The surface this nanobody covered was the face of a β-sheet, with the loops and a short stretch of helix beside it, on the ribonuclease E inhibitor RraB from Alphaproteobacteria. Every structure here was computed rather than measured, and any effect on binding is likewise a prediction.

Here is the target: MTTPAGSLPDYPDDEDGKALRNIALSGSDMSRPMVVDFAIDASSKSIALACLAAIEDAGFEGQLYQDEDDQRWAVYVAIRMIAEYDGIMRTQKILGELVADHGGTPDGWGTFGNVDGAQ

And here is the starting nanobody, numbered sequentially along the chain: EVQLVESGGGLVQAGGSLRLSCAASGRTNNLAAMGWFRQAPGKERTFVARIYLPSGTTYYADSVKGRFTISRDNAKNTVYLQMNSLKPEDTAIYYCAALRYRRGEHLKDYWGQGTQVTVSS

This is the structural model for those sequences.
């Protein structure tokens, strides 16, 4: 089931807006919360562990990830939120500030879309 | 592209068990997470279980905790949903989904076509 184009929010034309448009067109109800996974590029395991510690100290839930292609490290941060443009941009900024002194950099996000229950 | 194929659905009596499988093929490097969702007739698709493939960390909807278990194979290309103590309210089409990480880009979601599970009273 897909959201009709006439009810789609007017997202900006940047990469974050394009991703939100695609989520809505795939059938998600953009007025309801979903779990959004935010990625942090960390390059090495020691940097990723420092980023993860900072993320968890701030009350977020993170997971370590090693890129299978280039062996660089990442942290995924799972956040249940209403996926609106300003919220997505603010969340990336907050996460970036938490990890910047540790060498981490925001590196995109994604979601399965709307889900009920605990994540 | 990633292709997801579910199997293992069928008809089962209440209290019974089924094991669903989801095989990923194509560009399966960097699958960050896989999960199971379900959709009963006339209802929204709802979350069932999720696994983060590198860490193995799992999450479950409250309605299935203690009854369902998500797991993965060693190659991380196949995930399973072991469904025990099945109830008629578990009747649904079960969909497998995956999120793929690619540095410099947003994560991309992929979905299977679903497998029917019917639990008779």
């Amino acid at each position: 089931m897909t959201t009709p184009a006439g009810s789609l929010p007017d997202y900006p034309d940047d990469e974050d807006g394009k991703a939100l448009r695609n989520i809505a067109l795939s059938g998600s109800d953009m007025s309801r919360p979903m779990v959004v996974d935010f990625a942090i590029d960390a390059s090495s395991k020691s940097i990723a562990l420092a980023c993860l510690a900072a993320i968890e100290d701030a009350g977020f839930e993170g997971q370590l990830y090693q890129d299978e292609d280039d062996q660089r490290w990442a942290v995924y941060v799972a956040i249940r939120m209403i996926a609106e443009y300003d919220g997505i941009m603010r969340t990336q900024k907050i996460l970036g500030e938490l990890v910047a002194d540790h060498g981490g950099t925001p590196d995109g996000w994604g979601t399965f879309g709307n889900v009920d229950g605990a994540q | 592209e990633v292709q997801l194929v579910e199997s293992g659905g069928g008809l089962v009596q209440a209290g019974g068990s089924l094991r669903l499988s989801c095989a990923a093929s194509g560009r399966t490097n960097n699958l960050a997470a896989m999960g199971w969702f379900r959709q009963a007739p006339g209802k929204e698709r709802t979350f069932v279980a999720r696994i983060y493939l590198p860490s193995g960390t799992t999450y479950y909807a409250d309605s299935v905790k203690g009854r369902f278990t998500i797991s993965r194979d060693n190659a991380k290309n196949t995930v399973y949903l072991q469904m025990n103590s099945l109830k008629p309210e578990d009747t649904a089409i079960y969909y497998c989904a995956a999120l793929r990480y690619r540095r410099g880009e947003h994560l991309k979601d992929y979905w299977g076509q679903g497998t029917q599970v019917t639990v008779s009273s």

We began with R to Q at position 103, in CDR3, and this mutant scored far below the starting design. The arginine had formed salt bridges with target D67 and D70 and lain against target R72, despite their like charge. Glutamine kept no steady contact, which suggests that this acidic edge favored a long, positive side chain.

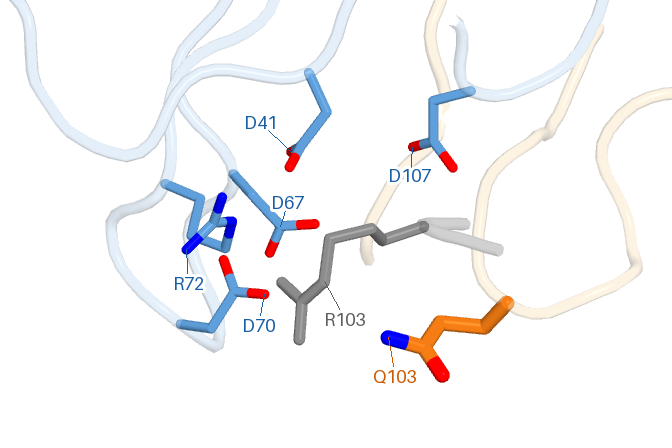
R to Q at position 103 near target D67, D70 and R72, with the old side chain gray, the new one orange and the target's residues blue. The close-ups each come from a single predicted structure, whose polar contacts are dashed; the discussion ignores those that don't recur across predictions.

Next came T to K at position 57, in CDR2, with L to R at position 99, in CDR3. The modelled interaction got much weaker. Both gained salt bridges, K57 with target E61 and R99 with target D37, but the hydrogen bond from 57 to target Q63 vanished, as did framework contacts with target F112 and V115. Burying a charge beside F112 may have cost more than the pairing returned.

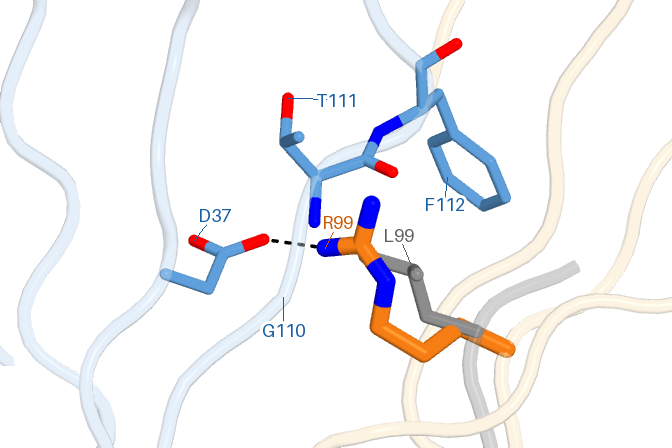
L to R at position 99, with target D37, T111 and F112.

A mutant combining L to R at position 31, A to P at position 97, G to F at position 104 and L to M at position 107 underperformed heavily in silico. It could not be placed reliably on the target. Binder G104 and L107 had made backbone hydrogen bonds to target D107 and W109, so a bulky ring or a proline might have disturbed CDR3, though no single edit could be blamed.

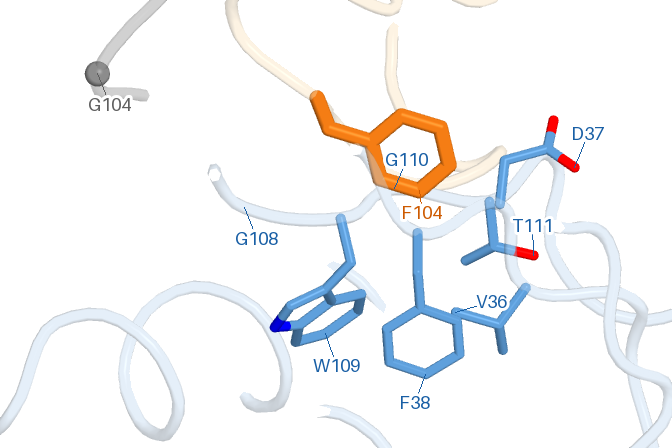
G to F at position 104, laid onto the earlier pose, near target D37, F38 and W109.

Then we had N to S at position 29, N to G at position 30 and L to I at position 31, all in CDR1, plus P to S at position 54, in CDR2. This mutant scored above the starting design. The asparagines' hydrogen bonds around target D67 to D69 disappeared, leaving the G30 backbone bonded to target Y65, while S54 rested on Y65 as proline had. The contacts did not explain the gain, but all four edits were carried forward.

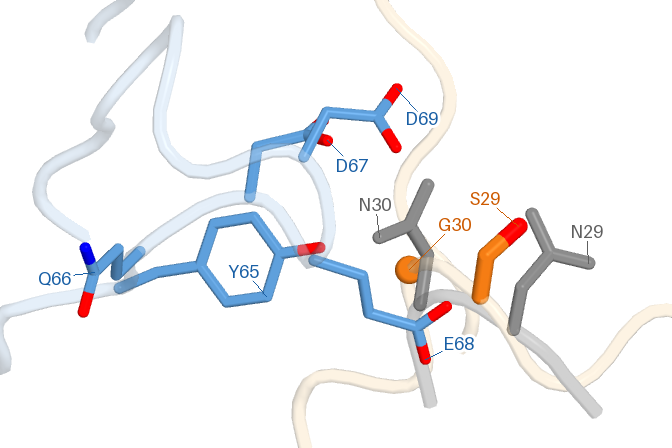
N to S at position 29 and N to G at position 30, beside target Y65 to D69.

With A to S at position 33, in CDR1, and L to A at position 99, the modelled interaction got weaker. Position 33 only grazed target F112 either way. Leucine, however, had spanned target D37, G110, T111 and F112, and alanine reached only F112, so the lost packing seemed the likelier cause.

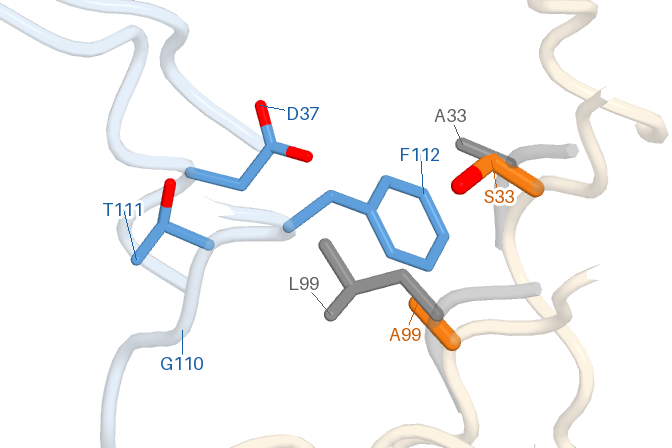
L to A at position 99 and A to S at position 33, with target D37 and G110 to F112.

G to S at position 30 and R to L at position 103 together scored far below the best design so far. No dependable pose emerged. Losing the arginine beside target R72 echoed the glutamine result, although the serine could also have contributed.

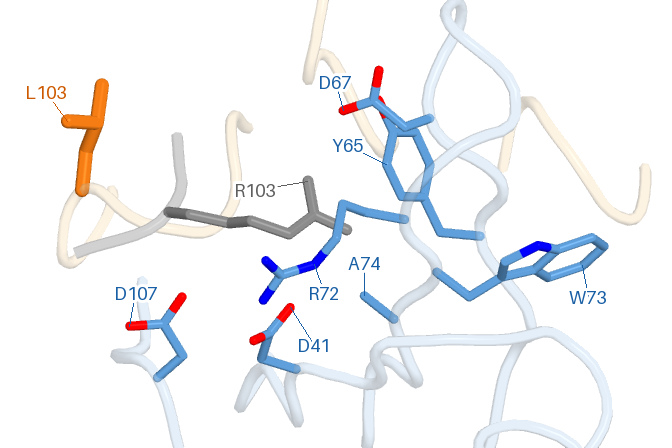
R to L at position 103, laid onto the earlier pose, near target D41, D67 and R72.

The mutant with A to G at position 32 and L to P at position 99 underperformed by a wide margin in silico. Its position on the target was uncertain. Glycine removed the methyl group that had touched target Y76, and proline may have bent the binder's backbone opposite target F112.

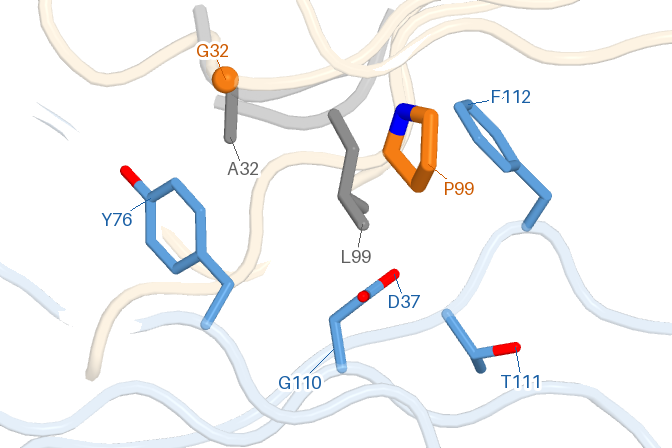
L to P at position 99 and A to G at position 32, laid onto the earlier pose, near target Y76 and F112.

A single edit in CDR3, Y to R at position 101, made the modelled interaction stronger. Tyrosine had lain across target A39, Y65, A74 and Y76 and hydrogen-bonded to target D107. Arginine still covered A39 and Y76, and it formed salt bridges with target D41 and D107. A long chain with a positive tip plausibly suited this greasy floor and acidic rim, and the edit was kept.

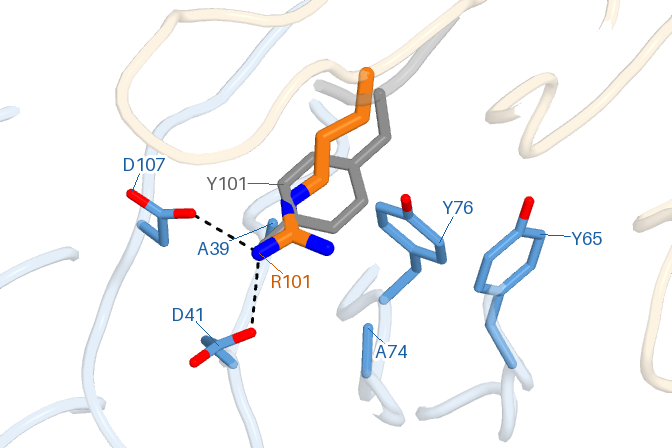
Y to R at position 101, among target A39, D41, Y76 and D107.

The next mutant carried S to G at position 29, Y to W at position 52, S to T at position 55 and D to L at position 109, and it scored well below the best design so far. Tryptophan kept the hydrogen bond to target D37 but left target Q63 for A78. The binder also lost hydrogen bonds to target E61, Q63 and D69. Perhaps the larger ring displaced CDR2; L109 touching target F112 did not compensate.

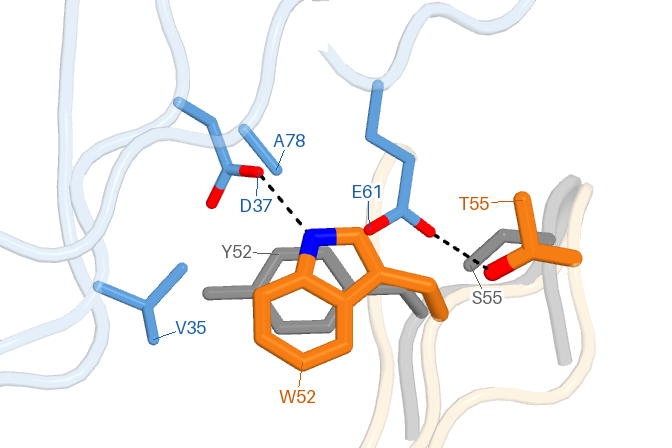
Y to W at position 52 and S to T at position 55, with the old binder laid onto the new pose, near target D37, E61 and A78.

R to H at position 50, S to R at position 55, H to S at position 106 and D to I at position 109 gave a much weaker modelled interaction. H106 had fitted between target W109 and the helix bearing E15, D16 and A19, whereas serine scarcely reached the target. R55 exchanged target Q63 for a salt bridge with target E56, and the whole binder shifted, so the blame could not be divided.

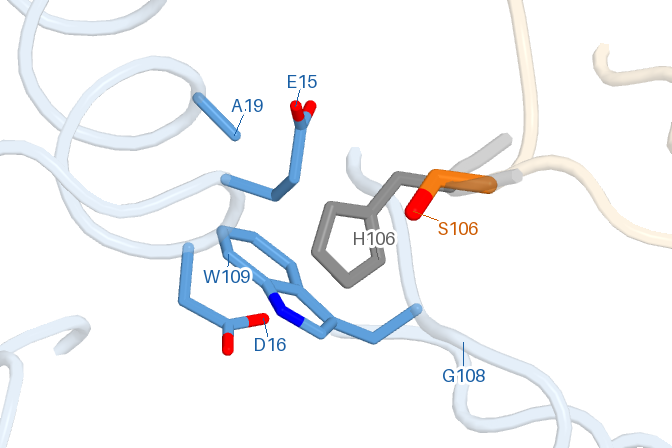
H to S at position 106, between target E15, D16, A19 and W109.

With G to N at position 30 and S to T at position 55, the mutant scored about level with the best design so far. Asparagine restored its hydrogen bonds around target D67 to D69, and threonine kept the bond to target Q63. Those extra polar contacts may simply have replaced bonds to water. Neither edit was kept.

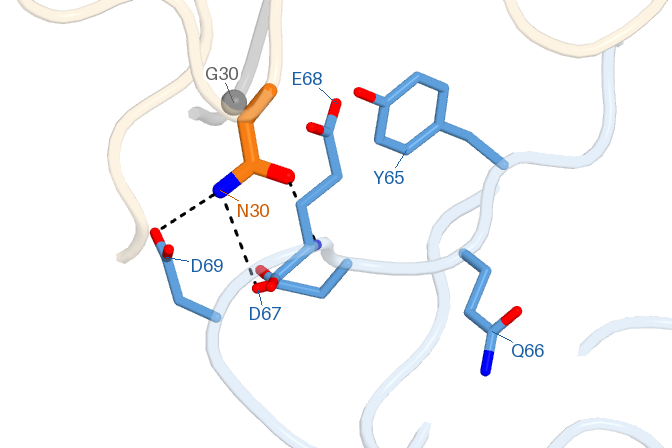
G to N at position 30, beside target Y65 to D69.

T to A at position 58 with R to G at position 101 left the modelled interaction essentially unchanged. Position 58 had no steady contact in either form, but glycine gave up the salt bridges to target D41 and D107. The contacts did not explain this tolerance, and it warns us against crediting arginine's earlier gain to salt bridges alone. R101 stayed.

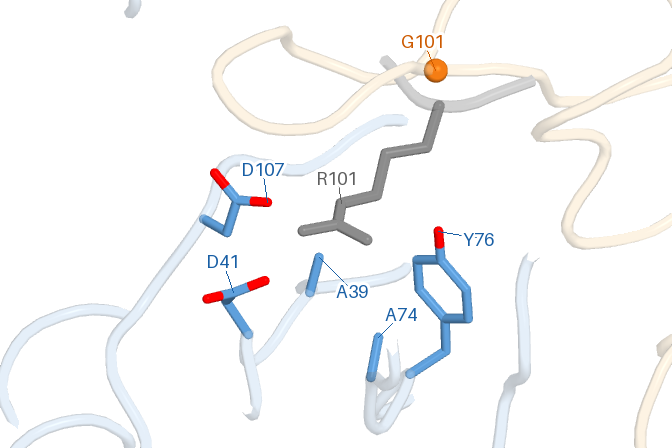
R to G at position 101, near target A39, D41, Y76 and D107.

In CDR3, A to Q at position 97, A to L at position 98, L to M at position 107 and D to Q at position 109 together underperformed in silico. The glutamines hydrogen-bonded to the target backbone at F112 and T111, and methionine extended to target D37 and G110. Yet framework contacts with target V115 and D116 were lost, suggesting that the added bulk had nudged the binder.

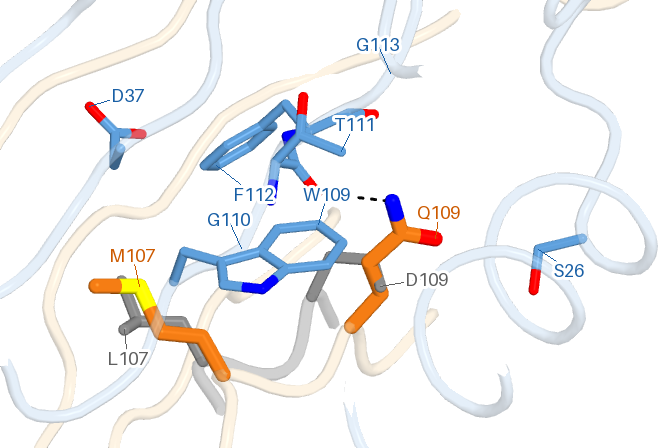
L to M at position 107 and D to Q at position 109, with target D37 and W109 to F112.

E to K at position 105, on its own, scored below the best design so far. Both side chains only brushed target D107 and G108, so direct contacts offered no explanation. Nearby, binder R101 rearranged, hinting at an effect on the loop itself. Adding positive charge was not automatically useful against this acidic target.

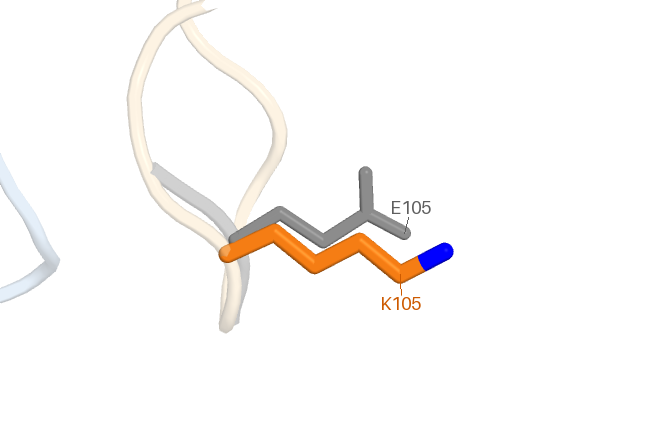
E to K at position 105, with no target residue close enough to be drawn.

When G to S at position 30 was paired with L to Y at position 99, the modelled interaction got far weaker. There was no trustworthy pose to inspect. Tyrosine may have crowded leucine's place against target G110 to F112, but serine at 30 had also appeared in an earlier mutant that could not be placed.

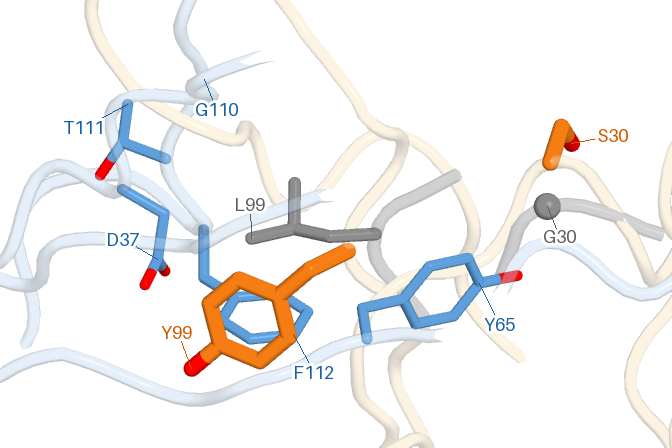
L to Y at position 99 and G to S at position 30, laid onto the earlier pose, near target Y65 and F112.

H to N at position 106 performed about the same in silico as the best design so far. Asparagine lost the packing against the target helix but preserved hydrogen bonds to target D16 and the W109 backbone. Those bonds, which serine had lacked, may have mattered more than the ring. Histidine remained.

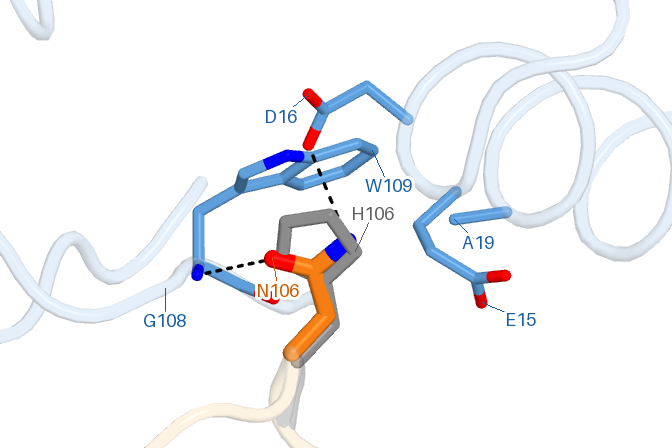
H to N at position 106, with target D16, A19 and W109.

The mutant with A to I at position 33 and S to Y at position 54 outperformed the best design so far in silico. Where alanine had hardly reached target F112, isoleucine pressed against both F112 and D37. Tyrosine gave up serine's hydrogen bond to the target Q66 backbone and spread over target L64, Y65, Q66 and W73. Both probably filled unused space, though their shares were unknown, and both were carried forward.

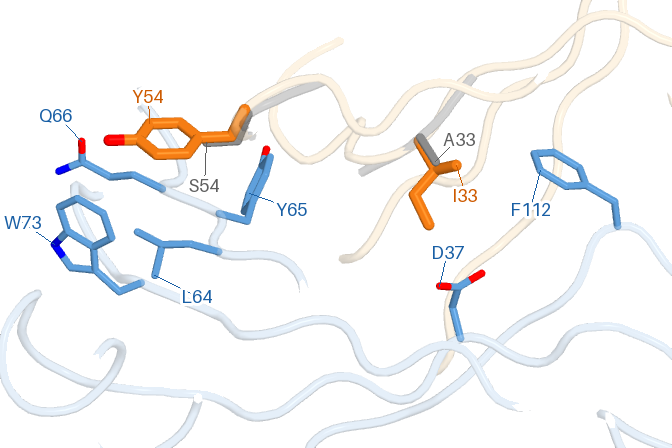
S to Y at position 54 and A to I at position 33, with target D37, Y65, W73 and F112.

I to V at position 33 and L to Y at position 99 scored far below the best design so far. Valine fell short of target D37 and only skimmed F112. Tyrosine added hydrogen bonds to D37 and the F112 backbone, but binder I31 lost its backbone bond to target Y65. Fit around F112 seemed to count for more than extra contacts.

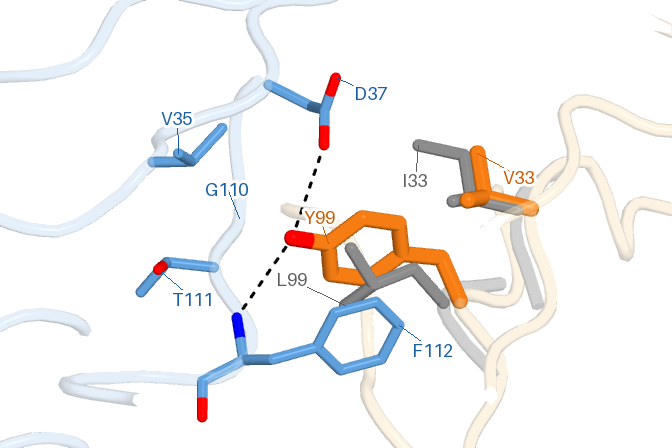
L to Y at position 99 and I to V at position 33, with target D37 and G110 to F112.

With Y to K at position 52, A to S at position 97, R to D at position 101 and G to Q at position 104, the modelled interaction got much weaker. K52 formed a salt bridge with target D37, but 97 and 104 lost their contacts and the binder moved. D101 lay by target W109 and G110, while binder R102 took over target D41 and D107. Repulsion from those aspartates may have contributed.

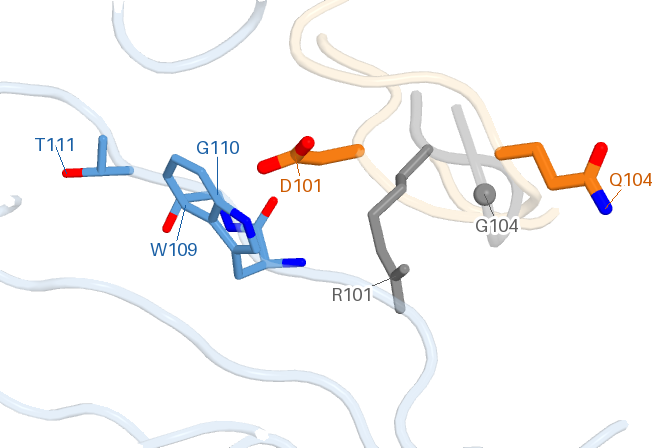
R to D at position 101 and G to Q at position 104, with the old binder laid onto the new pose, near target W109 to T111.

The best design overall therefore carried S29, G30, I31, I33, Y54 and R101. It scored far above the start, and its interface was confidently predicted.

Here is its sequence: EVQLVESGGGLVQAGGSLRLSCAASGRTSGIAIMGWFRQAPGKERTFVARIYLYSGTTYYADSVKGRFTISRDNAKNTVYLQMNSLKPEDTAIYYCAALRRRRGEHLKDYWGQGTQVTVSS

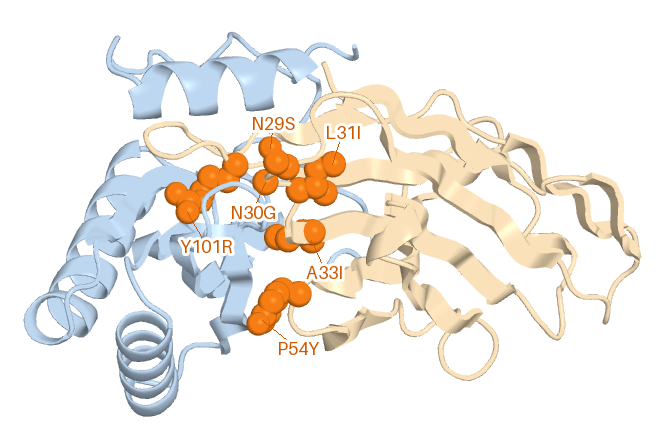
The final complex, with the target pale blue, the binder pale orange and the side chains that differ from the start as orange spheres.

So what did this target want? The predictions favored a snug, nonpolar surround for target F112, supplied by binder I33, F37, A97, L99 and W111. Every mutant that replaced L99 lost ground, although each carried another edit. Along the sheet, they favored a tyrosine at 54 over target Y65 and W73, introduced together with I33, and the retention of binder Y52, T57 and Y59, with a small hydroxyl at 55, bonding to target D37, Q63 and E61.

In CDR3, the predictions favored keeping arginine at 103, by target R72 and its acidic neighbors. Arginine beat tyrosine at 101, although glycine was tolerated there. Binder G104 and L107 supplied backbone hydrogen bonds, and position 106 accepted histidine or asparagine to link target D16 and W109. The predictions argued against lysine at 105 and, less certainly, against prolines at 97 or 99, bulk at 104 and an acid at 101. Above all, they did not favor new salt bridges or hydrogen bonds that came at the expense of the existing fit.